Target, the ascorbate-specific PTS system EIIA component from Bacillaceae: MKQLRKNHISILTEAKDWRAAIELSGQLLVHSGAVTEQYVESMIASVEDNGPYIVIAPGIAIAHARPNESVKENALALAIFKEPVAFHSKENDPVDLVFSFSAKGDESHLKMIEQLSMFLMEEEQVNALRNASTIEEAYQIISKGDEGNE

Starting design, an 84-residue minibinder: SKEKMRRLLKKVAEAYAQSSEIIKELDLSLDDKRIIGVFAMLLVDVPEDPNALNEGEKYVRKLKDKEAKERMLKIVEEVRKVLN

This is the structural model for those sequences.
């Protein structure tokens, strides 16, 4: 996950609701210039339109939207919530790991999902990330996993 | 075509619901649940792209639970029929 930089990671206590959780994760992409505010709105709209399909496993959501003009760079962000957030997933609630990503085209979109899914299949890495106390610790876990999943 | 896209979106919604029921009905490992979740997400993301379906099938074939794999491969086949 080479697009995940230290300034794209946040450790937070809580979010008011799933919209706020997506916003907080997506703002990491906005502040780095990878996407505009419209992209965050698109990510929220996608969940409003399709339900919580982005919650792909217990505690894990992958916020994203289809590639469009609001995406400037391929990028990945992570918000970790110490108090898990309800996304109203039938099988995978509540959520404490909210990834968000941007992709400039359909091929990059599929590649990002592939790379992230490979990382998320490593249960020990996911558990370590969930329990990270500092951004530096979370970053080292992700960087270590990236070396193993190339 | 507009009609093909409508049929495809309906099939994808059905596939998503069926995937959720498989997770609910079977006592699956965390890895198998993740595979099904990623597959279902790919279908919602790019329903019209046969490459996404092909990648999703590769994930489904990694399922360890044999009943889950069999049921998910049927879902793949049903979606592919609408894509064709």
């Amino acid at each position: 996950m080479k697009q995940l930089r230290k300034n794209h990671i946040s450790i937070l206590t809580e979010a008011k609701d799933w919209r706020a959780a997506i916003e907080l994760s997506g703002q990491l992409l906005v502040h780095s210039g990878a996407v505009t505010e419209q992209y965050v709105e698109s990510m929220i709209a996608s969940v409003e339109d399709n339900g919580p399909y982005i919650v792909i496993a217990p505690g894990i959501a992958i916020a994203h939207a289809r590639p469009n003009e609001s995406v400037k760079e391929n990028a990945l962000a992570l918000a970790i919530f110490k108090e898990p957030v309800a996304f109203h997933s039938k099988e995978n609630d509540p959520v404490d790991l909210v990834f968000s990503f941007s992709a400039k085209g359909d091929e990059s979109h599929l590649k990002m999902i592939e790379q992230l899914s490979m990382f998320l299949m490593e249960e020990e890495q996911v558990n370590a990330l969930r329990n990270a106390s500092t951004i530096e610790e979370a970053y080292q876990i992700i960087s270590k996993g990236d070396e193993g999943n190339e | 075509s507009k009609e093909k896209m409508r049929r495809l979106l309906k099939k994808v919604a059905e596939a998503y619901a069926q995937s959720s029921e498989i997770i609910k009905e079977l006592d699956l490992s965390l890895d198998d649940k993740r595979i099904i979740g990623v597959f279902a997400m790919l279908l919602v993301d790019v329903p019209e792209d046969p490459n996404a379906l092909n990648e999703g099938e590769k994930y489904v074939r990694k399922l360890k639970d044999k009943e889950a794999k069999e049921r998910m491969l049927k879902i793949v086949e049903e979606v592919r029929k609408v894509l064709n």

The site combines nonpolar target residues, including Y53, I56, I62, I113, L120 and M121, with the polar H64, R66, H109 and E114. The binder lays helix 2 across this surface, with helices 1 and 3 at its flanks. All structures and binding outcomes here are computed predictions, not measurements. Each trial makes one substitution in the template, the best design so far.

## Trial 1: V38T

As a result of V38T, predicted affinity is neither gained nor lost. Binder V38, in helix 2, rests against target S117, and the similarly sized threonine hydrogen-bonds to it instead. Binder D45 loses a backbone hydrogen bond to target R66, possibly offsetting that gain. The starting design remains the template.

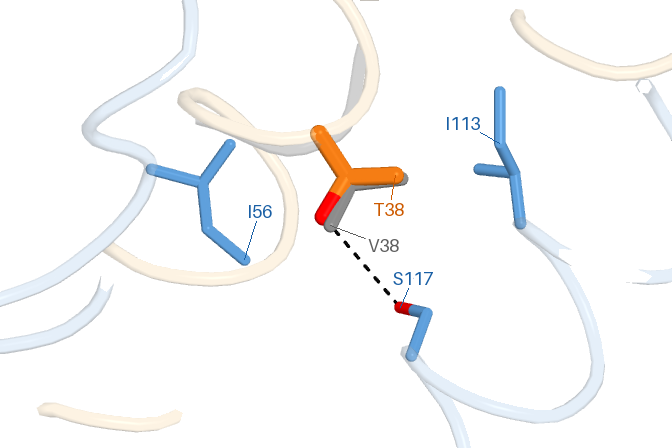
V38T, with the old side chain in gray, the new one in orange, and target I56, I113 and S117 in blue. These views use one predicted model apiece and draw its polar contacts as dashes; the discussion ignores those that don't recur across predictions.

## Trial 2: R34V

The R34V variant is predicted to bind far better and becomes the template. In helix 2, the arginine touches target A57 and L120 and hydrogen-bonds to the L120 backbone. Valine gives up that bond and nestles against target I56, L120 and M121. A compact nonpolar side chain probably suits this hydrophobic patch better than a long, charged one. Nearby, binder L30 trades target P58 for V126, and binder K33 picks up P58.

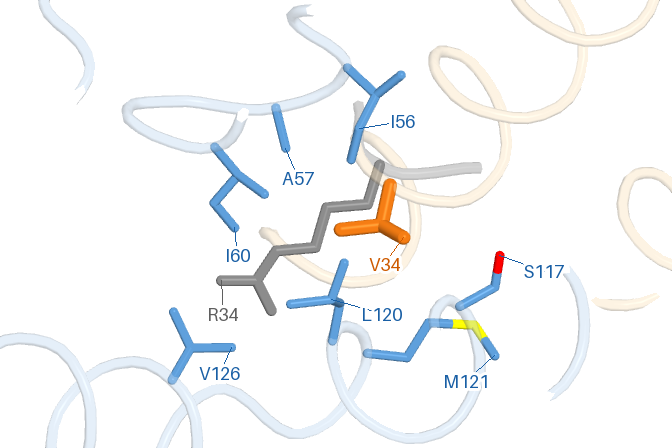
R34V with target I56, A57, L120 and M121.

## Trial 3: K33Y

With K33Y, the binder ends up binding far worse in the prediction, so K33 stays. This helix 2 lysine lies against target P58. Tyrosine keeps that contact, adds target A57 and N92, and hydrogen-bonds to N92. However, binder I23, L30 and V34 lose hold of target E91, V126 and I56, respectively. The ring may make room for itself at its neighbors' expense.

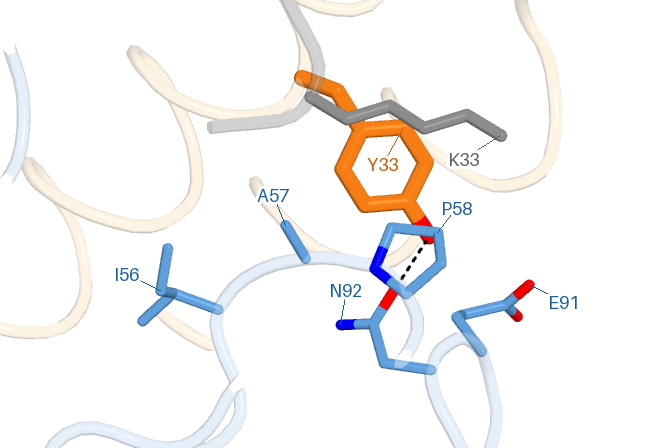
K33Y beside target A57, P58 and N92.

## Trial 4: L30A

Computed affinity following L30A turns out lower, and the substitution is dropped. Leucine reaches from helix 2 to target E123 and V126, whereas alanine reaches only E123. Binder V34 also parts from target I56. The leucine's nonpolar bulk appears to help seat this end of the helix.

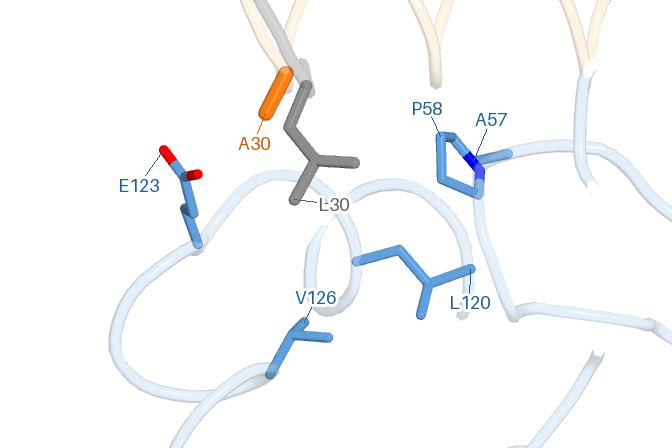
L30A with target E123 and V126.

## Trial 5: D31S

The D31S mutant looks like a large improvement in predicted binding and becomes the template. Both side chains touch target M121 from helix 2, so the contacts do not explain the gain. One possibility is that a carboxylate is costly beside nonpolar M121, in a region that also holds the acidic target E123.

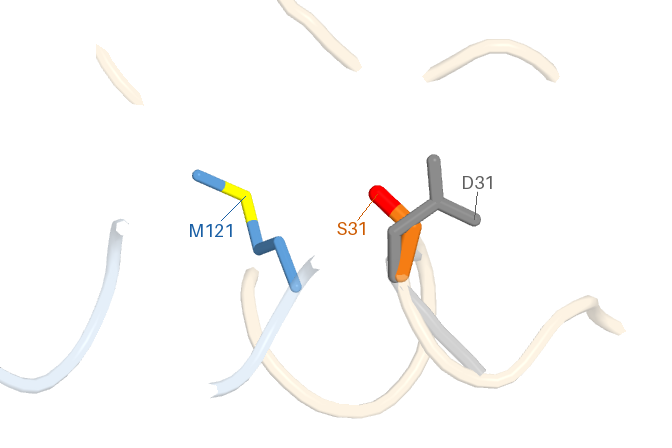
D31S next to target M121.

## Trial 6: V34D

As a result of V34D, much of the predicted affinity is lost, and V34 stays. Valine sits against target I56, L120 and M121, but the aspartate variant cannot be placed reliably, so its contacts are unknown. Burying a charge in that patch is probably unfavorable, which also fits the poorer result with arginine.

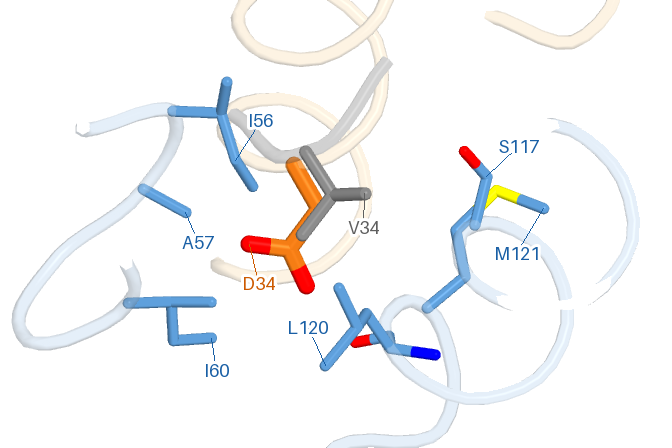
V34D laid onto the template's pose, with target I56, L120 and M121.

## Trial 7: A52S

The A52S variant shows no real gain or loss in modelled binding and is not kept. Either residue only grazes target L110 from helix 3. Elsewhere, binder E48, E55 and Y59 gain contacts, while binder L42 and D45 lose theirs with target I113 and H64, respectively. These shifts may cancel out.

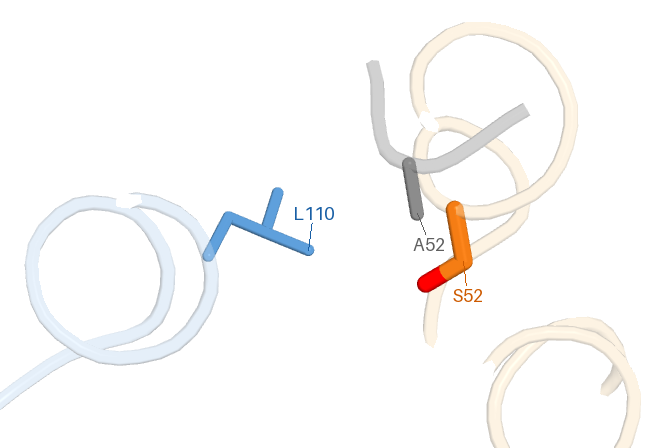
A52S near target L110.

## Trial 8: L30R

As for L30R, the binder is predicted to bind worse, so L30 stays. Arginine keeps the contact with target E123 but loses V126 and brings its positive charge near target R130. Among other shifts, binder V34 again loses target I56. Repulsion may contribute, though the missing nonpolar contacts could account for both this result and that of L30A.

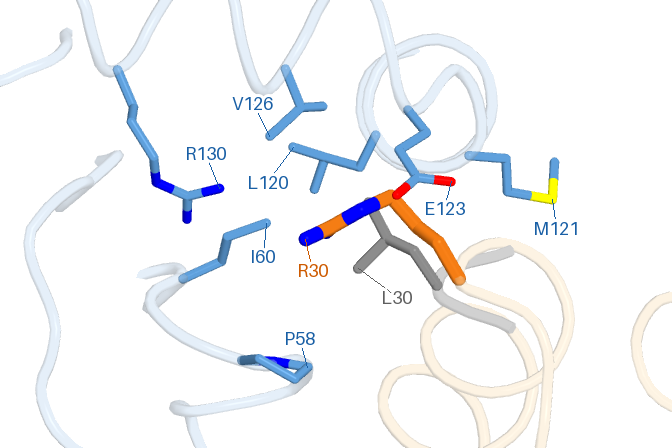
L30R with target E123, V126 and R130.

## Trial 9: E55L

Predicted affinity following E55L turns out higher, making this the new template. The helix 3 glutamate sits near target E114, another negative charge. Leucine removes that pairing and packs against target L110 and E114. Binder K58 now forms a salt bridge with E114, binder Y59 hydrogen-bonds to it, and binder V34 gains target S117. Charge relief and added packing probably both help.

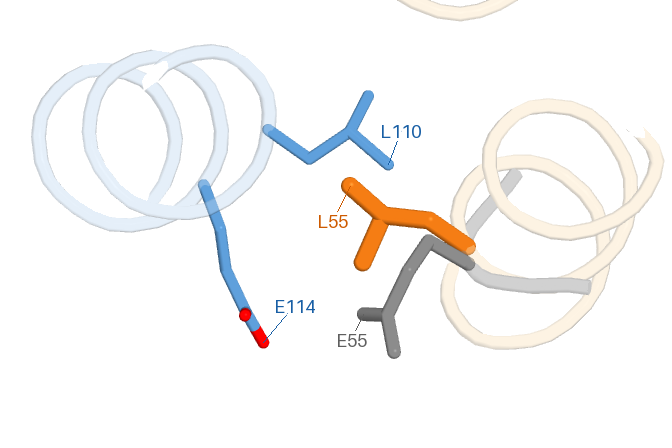
E55L facing target L110 and E114.

## Trial 10: S31N

The S31N mutant looks level with the template in predicted binding and is not kept. Asparagine touches target M121 as serine does. Since it resembles aspartate without the charge, this suggests that charge, more than size, is the drawback of binder D31.

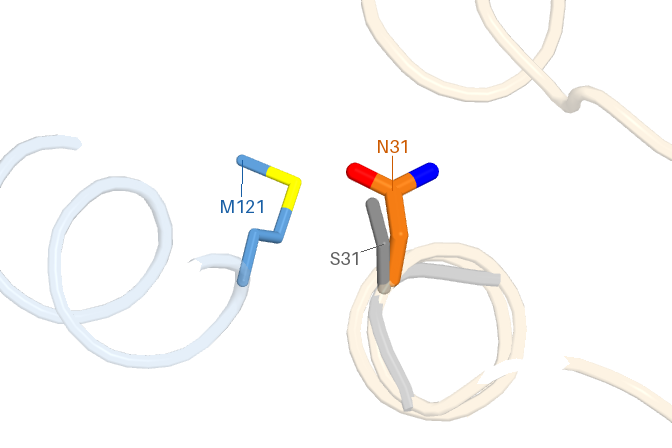
S31N beside target M121.

## Trial 11: S31R

S31R brings neither a gain nor a loss in expected affinity, and serine stays. Arginine also lies against target M121, while binder V34 loses target S117. Position 31 seems to accept a long, positive side chain without benefiting from it.

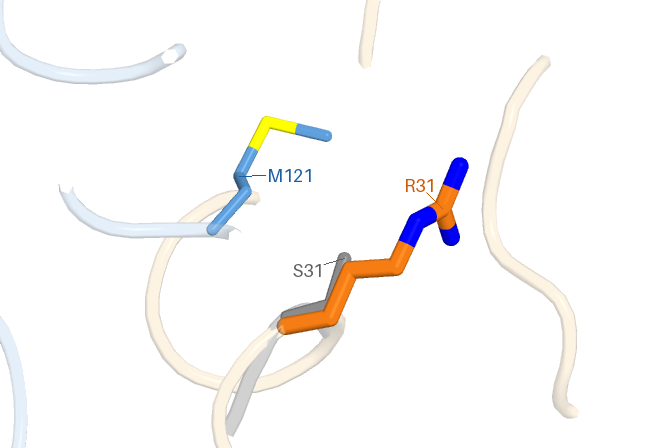
S31R with target M121.

## Trial 12: L55R

The L55R variant is predicted to bind worse and is dropped. Arginine retains target L110 and replaces leucine's packing on E114 with a salt bridge. Binder D45 gains a salt bridge to target R66 but loses its hydrogen bond to target H64, and binder D49 approaches the like-charged target D106. Binder S31 and V34 also lose target M121 and S117, respectively. The new charge pairs apparently do not repay this wider disturbance.

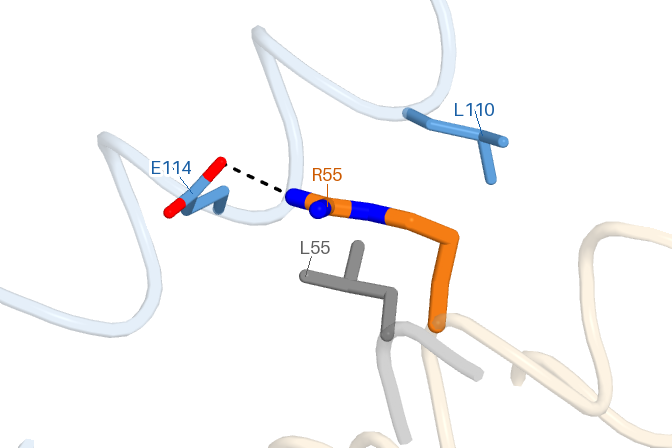
L55R facing target L110 and E114.

## Trial 13: I35V

With I35V, the binder is expected to bind about as well as before, and I35 stays. Both branched side chains reach target M121 from helix 2, so isoleucine's extra carbon seems to add little.

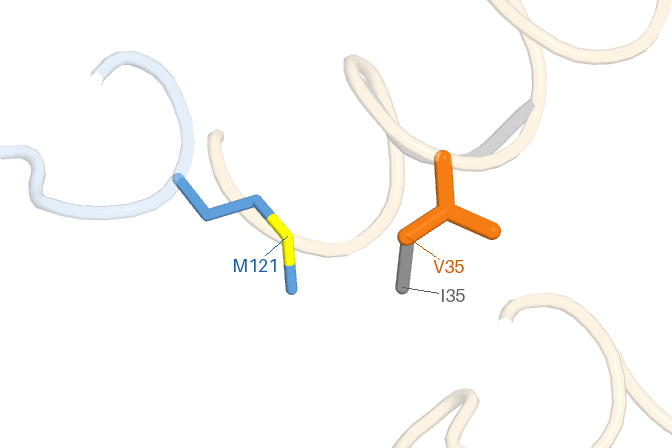
I35V next to target M121.

## Trial 14: V46D

Modelled affinity following V46D is essentially unchanged, and V46 stays. In the loop after helix 2, valine leans on target R66, whereas aspartate only brushes target H109. Binder D45 loses its hydrogen bond to H109, and binder E48 its salt bridge to R66. These polar links may be dispensable.

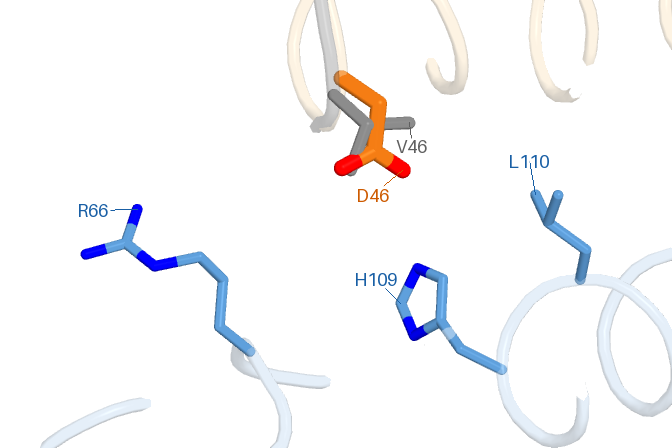
V46D with target R66, H109 and L110.

## Trial 15: D45N

The D45N mutant looks neutral for predicted binding and is not carried forward. The helix 2 aspartate hydrogen-bonds to target Y53, H64 and H109, while asparagine keeps only the H109 bond. The fuller network may yield little net benefit because a charged group must shed water to form it.

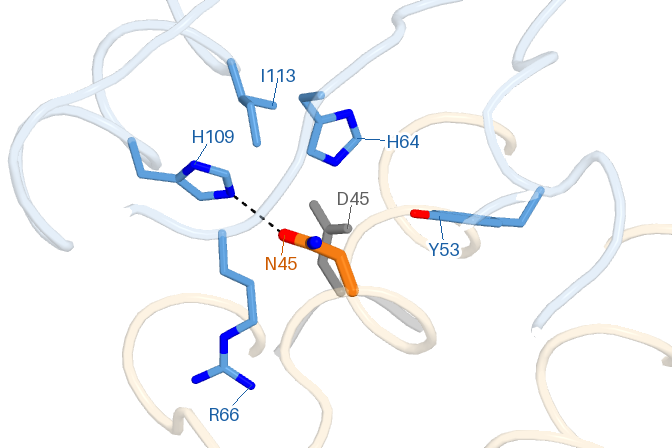
D45N among target Y53, H64 and H109.

## Trial 16: S31F

As a result of S31F, computed affinity is neither gained nor lost, so serine stays. Despite its size, phenylalanine finds only the same partner, target M121. Serine, asparagine, arginine and phenylalanine all fare alike, suggesting that avoiding aspartate's negative charge is what matters here.

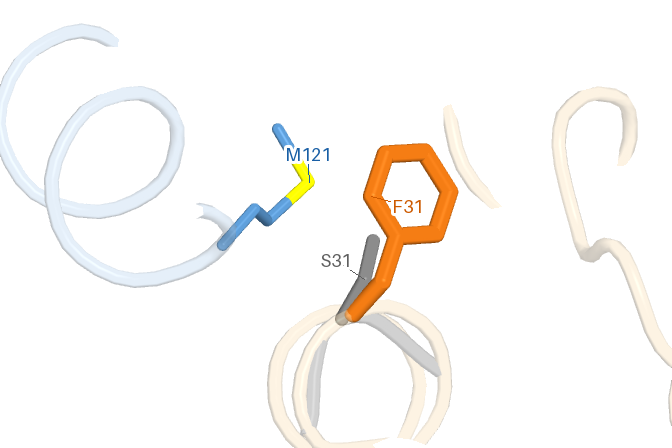
S31F alongside target M121.

## Trial 17: K58Y

The K58Y variant shows no appreciable change in predicted binding and is not kept. The helix 3 lysine forms a salt bridge with target E114, while tyrosine makes no lasting contact with the target. That bridge is therefore unlikely to be the main benefit of E55L.

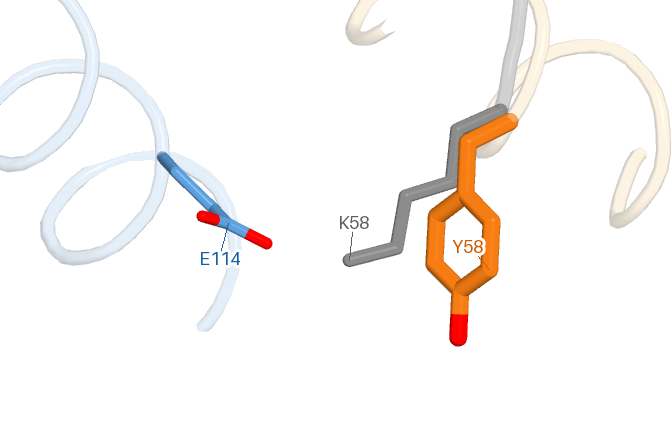
K58Y with target E114.

## Trial 18: D65N

As for D65N, modelled binding ends up about where it was, and the template is unchanged. Neither residue engages the target consistently from this binder loop, so removing the charge presumably matters little to the interface.

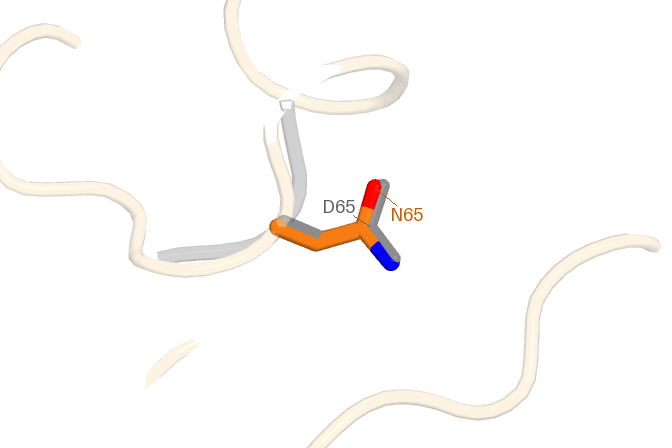
D65N, with no target residue close enough to be drawn.

## Overall best design

The best design is the template from trial 9, which carries D31S, R34V and E55L and is predicted to bind far better than the start.

Its sequence: SKEKMRRLLKKVAEAYAQSSEIIKELDLSLSDKVIIGVFAMLLVDVPEDPNALNLGEKYVRKLKDKEAKERMLKIVEEVRKVLN

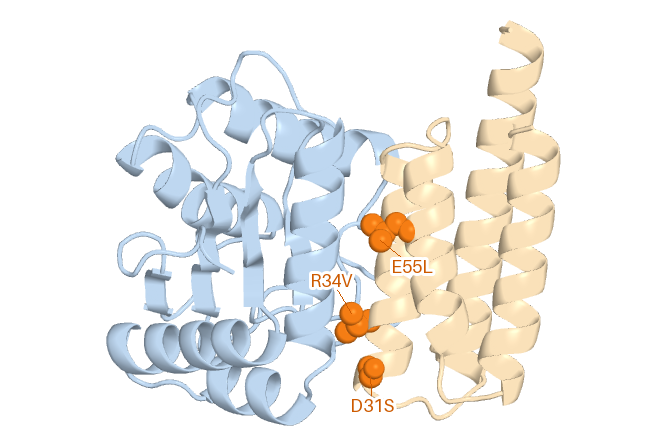
The final complex, with the target in pale blue, the binder in pale orange, and the side chains changed by D31S, R34V and E55L as orange spheres.

## What this target wants

The predictions favor a nonpolar face on binder helix 2, with a compact residue such as valine at 34 against target I56, L120 and M121, and leucine at 30 reaching target V126. Binder M41 spans target Y53, I56, I62, H64 and I113, although no trial tests it. On helix 3, leucine at 55 suits target L110 and E114 better than glutamate or arginine does.

In the binder, the predictions disfavor either charge at 34, alanine or arginine at 30, tyrosine in place of K33, and aspartate at the otherwise tolerant 31. The substitutions tried at 35, 38, 45, 46, 52, 58 and 65 make little difference. Overall, predicted binding appears to depend more on well-fitted nonpolar packing and avoiding misplaced charges than on extra hydrogen bonds or salt bridges.